Student: The target is a NIPSNAP domain-containing protein from Alphaproteobacteria: MIIDHRTYYTKAARTGDFLSLWERMALPYQMKYLEDFIGMFTCDVGDLSQIVHLWRYENQGERERRRTEMYQDPGWLQYIEELKASELLVKMENKILKPVSFSPMQ

The starting binder is a nanobody: QVQLQESGGGLVQPGGSLRLSCAASGDVSSIFMMGWYRQSPGKQRELVATISISGSTNHVYSVKGRFTISRENAKNAWYLQMNSLKPEDTGVYYCHAYRARRPGSWGQGTQVTVSS

Predicted complex (target, then binder):
Amino acid sequence: MIIDHRTYYTKAARTGDFLSLWERMALPYQMKYLEDFIGMFTCDVGDLSQIVHLWRYENQGERERRRTEMYQDPGWLQYIEELKASELLVKMENKILKPVSFSPMQ
Amino acid sequence: QVQLQESGGGLVQPGGSLRLSCAASGDVSSIFMMGWYRQSPGKQRELVATISISGSTNHVYSVKGRFTISRENAKNAWYLQMNSLKPEDTGVYYCHAYRARRPGSWGQGTQVTVSS
């Protein structure tokens, strides 16, 4: 099992606008193709521009297969066009995490 | 568990309208998004529309402007209003309940046939 820990950074005071866009246009396709959504979080202390979301996969091969299928869906492509036009994001990064032996999530 | 039951399918002429209903029972508080899918003969199920718990909707391009997803919280019911139906809309329509970190639930499907 692996976790894709994704961190998005918005322009100042624009996290709400990004969350609204993502919920409307991205979430349906991420749920269609990726399925195992752990959660999405904002940062309350520290860098307030951060939005974190976590996805679980069986392995890296499944992650790549599912994301490749999603990238080809016209609905996902429509989201990407609106995301680019919005200019809401300034940075995106991820970490691929593996559980340690005593982690409750395995 | 969540159980879903669709209704409202049928035979309709091109240009006609149908309203599909999806009733949910069981652990309905675990649902954070509902979707309608359809399956045409020989094809995979495809997404048609979604509505989130906040009421945000998404409709795929081929049905935008013709179909409208909605919900009635007091009845734990979701609807798909289908107007200006075309022969390519023919298929079995399924409602799907999205549940975080749990398998989603599918209804049994309702047949929609648009005669050419």

Numbering each chain sequentially, what does the site look like?

Tutor: The target offers helical residues, including Glu23, Leu27, Pro28 and Met31, beside loop residues Asp36 and Phe37 and strand residue Ile38. The binder's CDR2 meets Glu23, CDR1 covers Leu27 and Met31, and CDR3 reaches Met31 and Asp36. All structures and binding effects here are computed, not measured, and may be mistaken.

Student: In the first round, do Ser56Arg and Asn58Lys in CDR2 strengthen or weaken binding?

Tutor: They are predicted to weaken it greatly. Ser56 lies against the target's Glu23, while Asn58 touches Pro28 and hydrogen-bonds to the Arg24 backbone. The variant has no reliable pose; two long, positive side chains may fit poorly near Arg24.

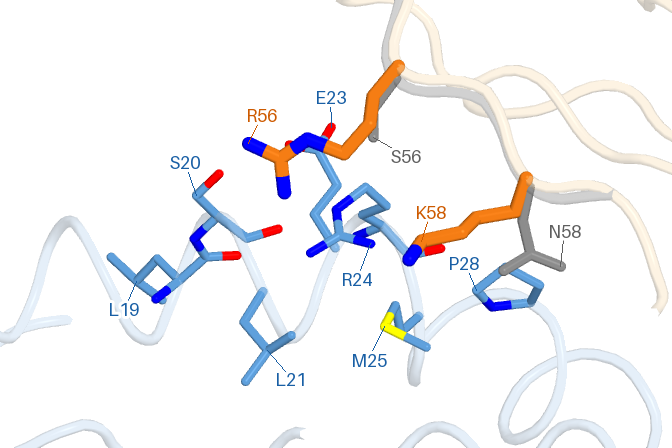
Ser56Arg and Asn58Lys overlaid on the earlier pose near the target's Glu23, Arg24 and Pro28, with old side chains gray, new ones orange and target residues blue. Each close-up shows one of several predicted models, with close polar atoms joined by dashes; some don't hold up in repeat predictions, and the text doesn't count them.

Student: Imagine the starting design with Phe32Ile and Ala100Trp. How does affinity compare?

Tutor: Predicted affinity is much higher, making this the current lead. In CDR1, Ile32 keeps the target's Met31 but gives up Leu27. In CDR3, Ala100 only grazes Phe37, whereas Trp100 hydrogen-bonds to the backbone of Phe37 and Ile38, and neighboring Arg101 now packs against Asp36. That extra anchoring plausibly helps, though neither mutation is tested alone.

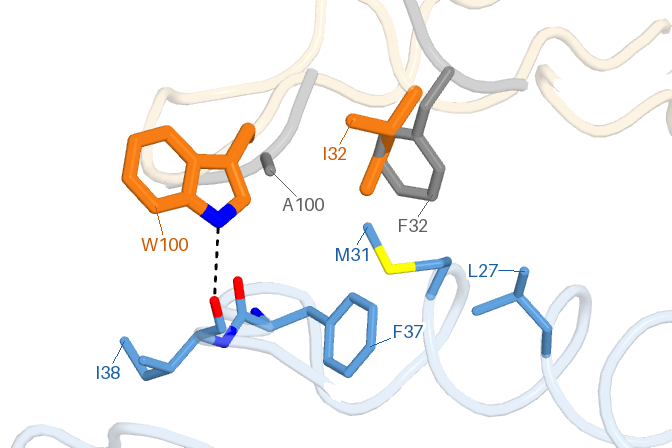
Phe32Ile and Ala100Trp with the target's Leu27, Met31, Phe37 and Ile38.

Student: Do Ile32Tyr and Ser56Ala leave binding unchanged?

Tutor: No, predicted binding falls sharply. Ile32 rests on the target's Met31 and Ser56 on Glu23, but the variant cannot be placed with confidence. Tyrosine's bulky, polar-tipped ring may suit the methionine poorly.

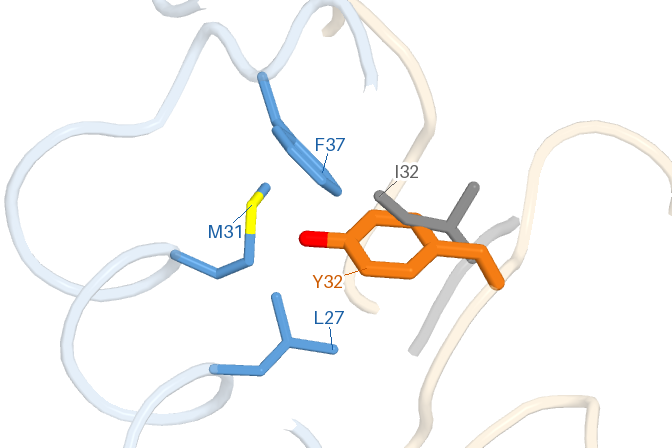
Ile32Tyr near the target's Leu27, Met31 and Phe37.

Student: Would Ser52His, Ser56Arg and Arg101Lys compromise the hold?

Tutor: Yes, the modelled hold weakens, and the pose shifts. Arg56 on the binder gains a salt bridge to the target's Glu23, but positions 52 and 54 lose their hydrogen bonds to it. Lys101 loses arginine's salt bridge to Asp36 while staying near the target's positive Arg56. One new charge pair apparently cannot repay those losses.

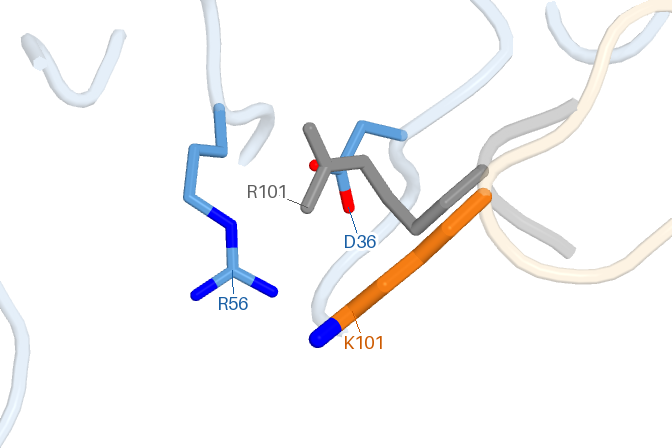
Arg101Lys near the target's Asp36 and Arg56, with the old binder overlaid on the new pose.

Student: Are Met33Tyr and Arg101Trp likely to strengthen binding?

Tutor: No, they are expected to weaken it severely, with no dependable pose. Flexible Met33 in CDR1 lies across the target's Leu27, Pro28 and Met31, where a rigid ring may not fit. Tryptophan also cannot replace Arg101's salt bridge.

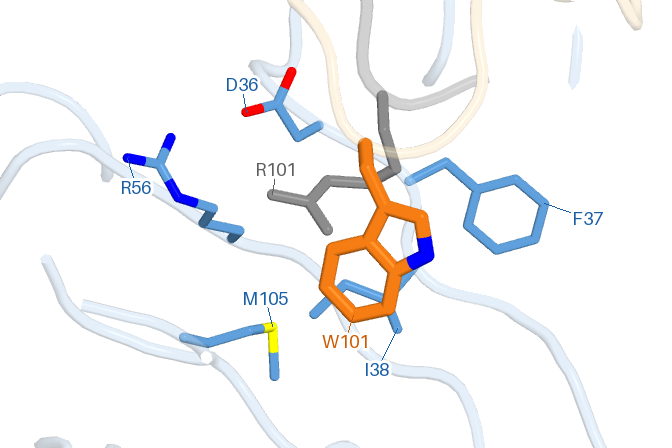
Arg101Trp near the target's Asp36, Ile38 and Arg56.

Student: Do Ser52Ile, Trp100Phe and Arg101Asn strengthen or weaken it?

Tutor: The prediction is far weaker binding, without a trustworthy pose. Isoleucine lacks Ser52's hydroxyl for the target's Glu23, phenylalanine lacks tryptophan's hydrogen-bond donor, and asparagine has no charge for Asp36. Any of these could matter.

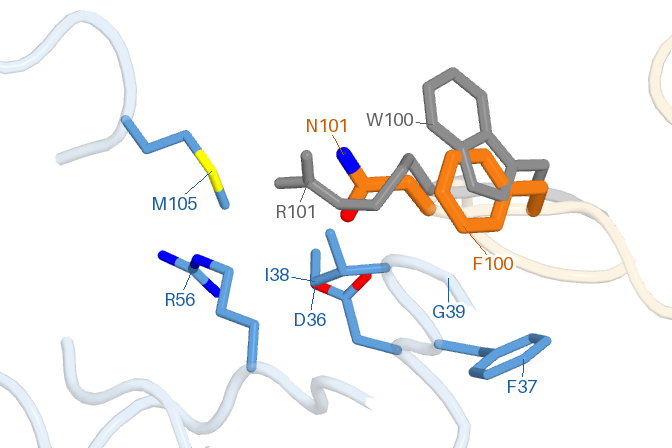
Trp100Phe and Arg101Asn overlaid on the earlier pose near the target's Asp36, Phe37 and Ile38.

Student: Suppose the current lead carries Ser56Ala and Tyr98Asn. How does affinity compare?

Tutor: It is predicted to be higher, and this becomes the current lead. Ala56 still touches the target's Glu23, and Asn98 in CDR3 still touches Met31, so the contacts don't explain the gain. Alanine's acceptance here does point toward Tyr32 as the problem in round three.

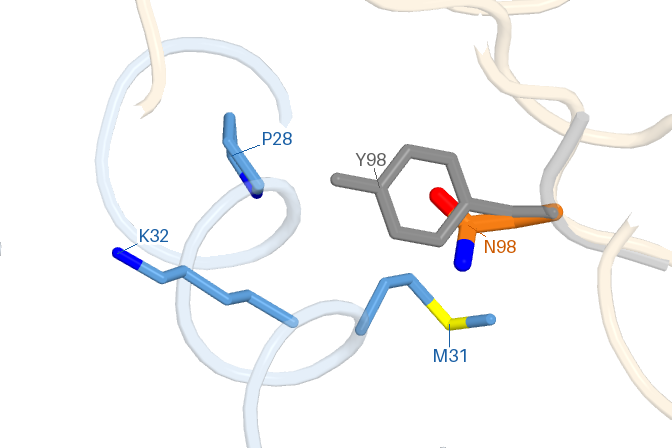
Tyr98Asn near the target's Pro28, Met31 and Lys32.

Student: Do Ile32Phe, Thr50Ile and Ser54Asn leave binding unchanged?

Tutor: No, computed binding drops steeply, and no convincing pose emerges. In the current lead, Ile32 meets the target's Met31, Thr50 in CDR2 meets Pro28, and Ser54 hydrogen-bonds to Glu23. All three grow, so crowding is possible.

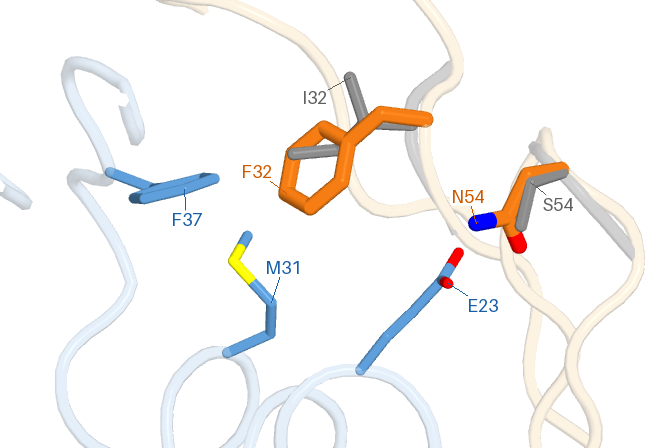
Ile32Phe and Ser54Asn overlaid on the earlier pose near the target's Glu23, Met31 and Phe37.

Student: Would Ser52Asn and Arg101Asp compromise the hold?

Tutor: Yes, severely in the prediction, leaving the pose uncertain. Asp101 would put a negative charge where arginine pairs with the target's Asp36, and Asn52 may not reproduce serine's bond to Glu23.

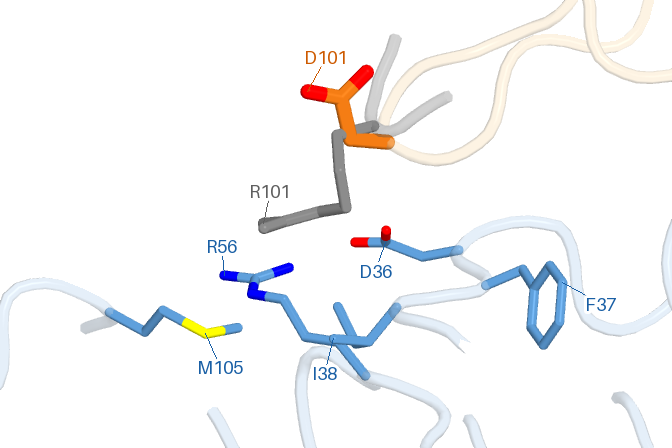
Arg101Asp overlaid on the earlier pose near the target's Asp36, Ile38 and Arg56.

Student: Are Ser52Thr, Ile53Val and Asn98Phe likely to strengthen binding?

Tutor: Yes, predicted binding improves, and this is now the current lead. Thr52 keeps a hydroxyl bonded to the target's Glu23, and position 53 makes no lasting contact either way. Phe98 extends packing from Met31 to Lys32, which may outweigh Asn58 easing off Pro28, though the credit cannot be divided.

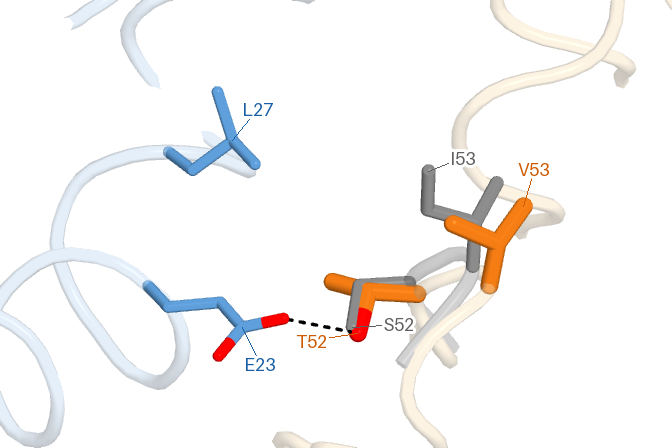
Ser52Thr and Ile53Val near the target's Glu23 and Leu27.

Student: Do Ser54Asp and Phe98His strengthen or weaken it?

Tutor: They are predicted to weaken it greatly, and the binder docks differently. Position 54 leaves the target's Glu23 for a salt bridge with Lys32, while position 98 moves from Met31 and Lys32 to Glu23 and Pro28. Repulsion between Asp54 and Glu23 could drive that rearrangement.

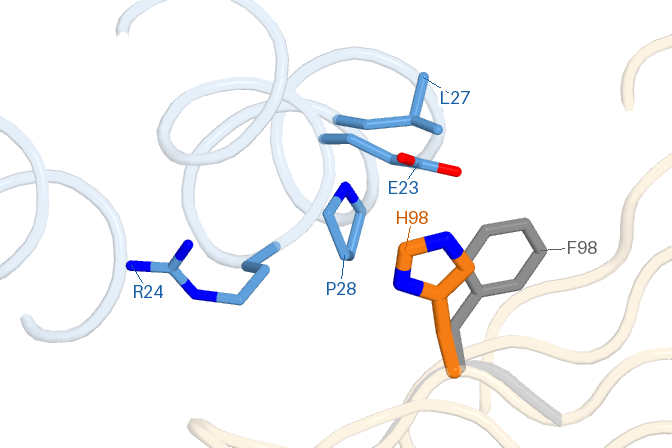
Phe98His near the target's Glu23 and Pro28, with the old binder overlaid on the new pose.

Student: Imagine adding Ala56Leu, Phe98Leu and Arg101Val. How does affinity compare?

Tutor: Expected affinity is much lower, with no credible pose. Leu56 would bring a larger greasy group to the target's charged Glu23, Leu98 removes the ring on Met31 and Lys32, and Val101 cannot pair with Asp36.

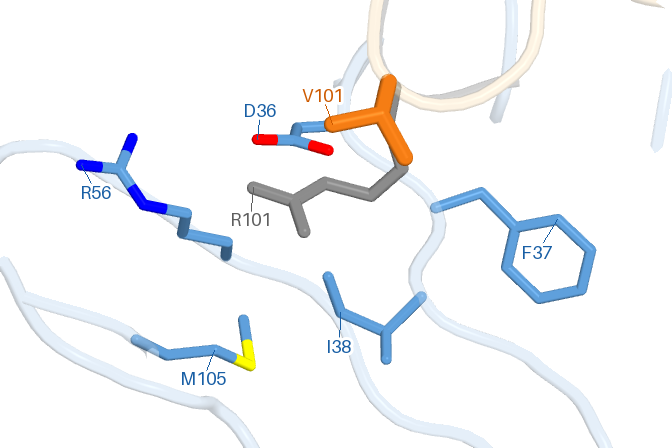
Arg101Val overlaid on the earlier pose near the target's Asp36, Ile38 and Arg56.

Student: Do Ile32Tyr and Asn58Ser leave binding unchanged?

Tutor: No, modelled binding falls a long way, and the pose is unresolved. Asn58 only brushes the target around Arg24 and Pro28, so suspicion falls more on tyrosine replacing Ile32 against Met31, as in round three.

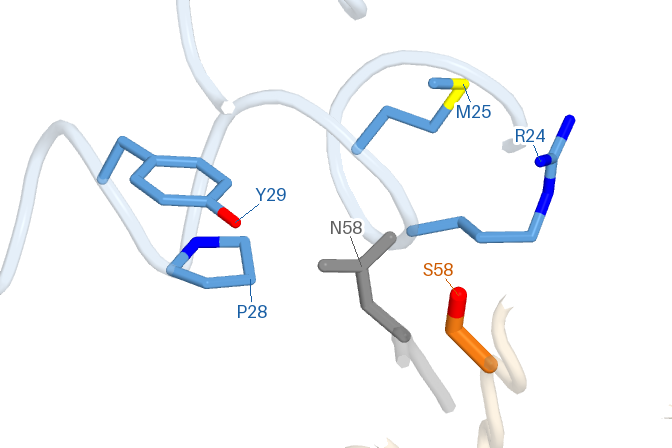
Asn58Ser near the target's Arg24, Met25, Pro28 and Tyr29.

Student: Would Met33Phe and Asn58Ile compromise the hold?

Tutor: Yes, the predicted hold is far weaker, with no settled pose. Asn58 has little contact to lose, but a ring again displaces Met33 from the target's Leu27, Pro28 and Met31. That patch may need flexibility, although branched Ile58 could also interfere.

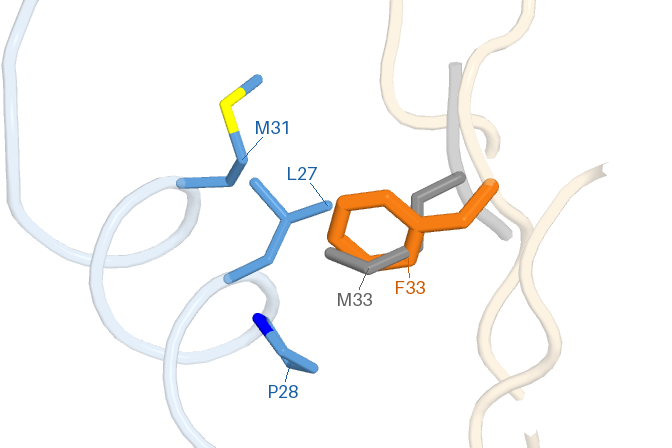
Met33Phe near the target's Leu27, Pro28 and Met31.

Student: Are Ser54Asn and Asn58Leu likely to strengthen binding?

Tutor: No, predicted binding is about the same, so the current lead stays. Asn54 preserves the hydrogen bond to the target's Glu23 and adds packing, and Leu58 settles against Pro28 and Tyr29. However, Phe98 loses Lys32, perhaps cancelling those gains.

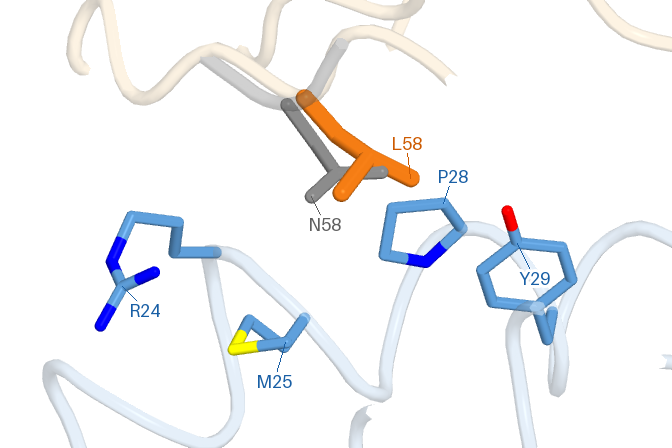
Asn58Leu near the target's Arg24, Met25, Pro28 and Tyr29.

Student: Do Thr52Ser, Asn58Met and Trp100Met strengthen or weaken it?

Tutor: They are predicted to weaken it greatly. Ser52 keeps the bond to the target's Glu23, Met58 packs much as Leu58 does, and Phe98 again loses Lys32. Met100 touches Phe37 but makes none of tryptophan's backbone hydrogen bonds, which seems the likeliest cause.

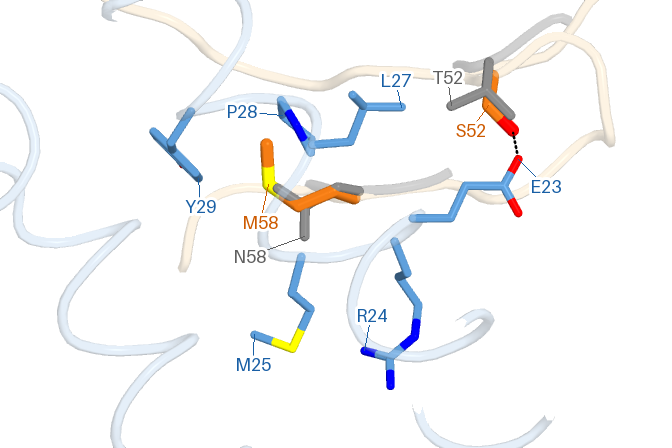
Thr52Ser and Asn58Met near the target's Glu23, Pro28 and Tyr29.

Student: Picture the current lead with Thr50Asp and Thr57Ile in CDR2. How does affinity compare?

Tutor: Computed affinity is much lower, and no pose is reliable. Thr57 scarcely reaches the target's Arg24, whereas Thr50 sits on nonpolar Pro28, where burying a charge is probably costly.

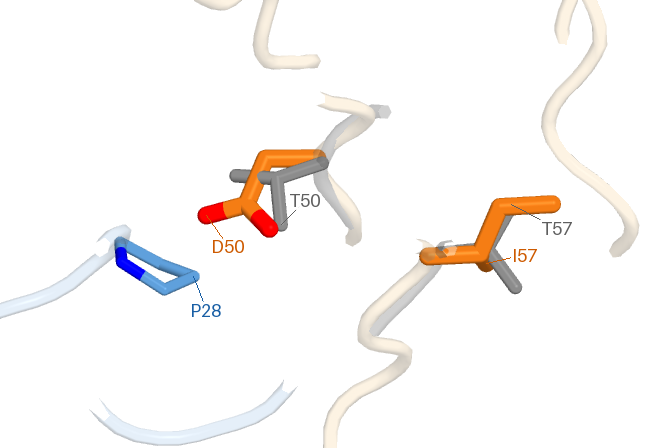
Thr50Asp and Thr57Ile overlaid on the earlier pose near the target's Pro28.

Student: Do Ala56Arg and Arg101Ile leave binding unchanged?

Tutor: No, predicted binding drops sharply. The binder's position 56 leaves the target's Glu23 to bond with the backbone of Met31, Leu34 and Glu35, near the like-charged Arg66. Ile101 meets Gln78 instead of Asp36, Trp100 loses its bond to Phe37, and Phe98 loses Lys32. The binder seems to have slipped from its anchors.

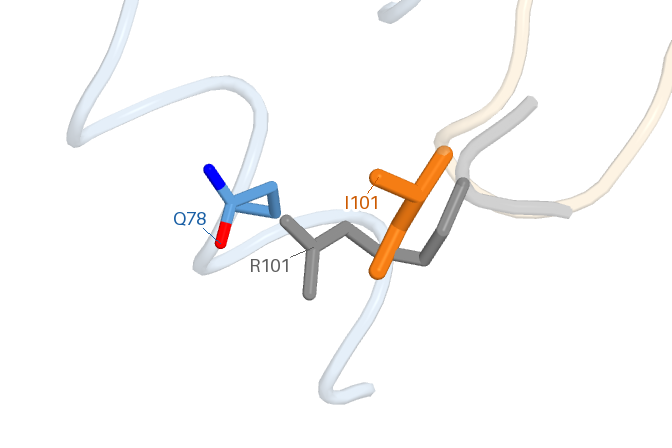
Arg101Ile near the target's Gln78, with the old binder overlaid on the new pose.

Student: Which design comes out best?

Tutor: The one from round ten, carrying Phe32Ile, Ser52Thr, Ile53Val, Ser56Ala, Tyr98Phe and Ala100Trp. It has a confidently modelled interface and is predicted to bind far better than the start: QVQLQESGGGLVQPGGSLRLSCAASGDVSSIIMMGWYRQSPGKQRELVATITVSGATNHVYSVKGRFTISRENAKNAWYLQMNSLKPEDTGVYYCHAFRWRRPGSWGQGTQVTVSS

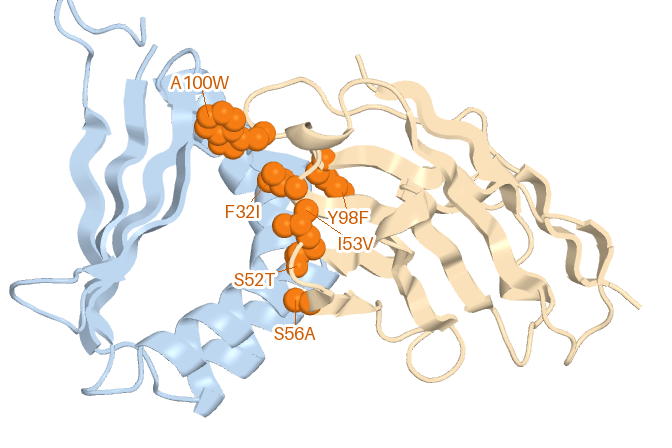
The final complex, with the target pale blue, the binder pale orange and side chains differing from the start as orange spheres.

Student: So what does this target want from a binder?

Tutor: The predictions favor two polar anchors around a nonpolar middle. The target's Glu23 takes hydrogen bonds from serine or threonine at binder position 52 and serine or asparagine at 54, with small Ala56 alongside. At the other end, Trp100 bonds to the Phe37 and Ile38 backbone, and Arg101 pairs with Asp36. Between them, Ile32, flexible Met33, Thr50 and Phe98 cover the target's Leu27, Pro28, Met31 and Lys32, while framework Leu47 meets Tyr29.

The predictions disfavor replacing Trp100 or Arg101, even Arg101 with lysine, along with rings at 32 or 33, acids at 50 or 54, and long side chains at 56. Since every round combines mutations, each single-position preference remains an inference.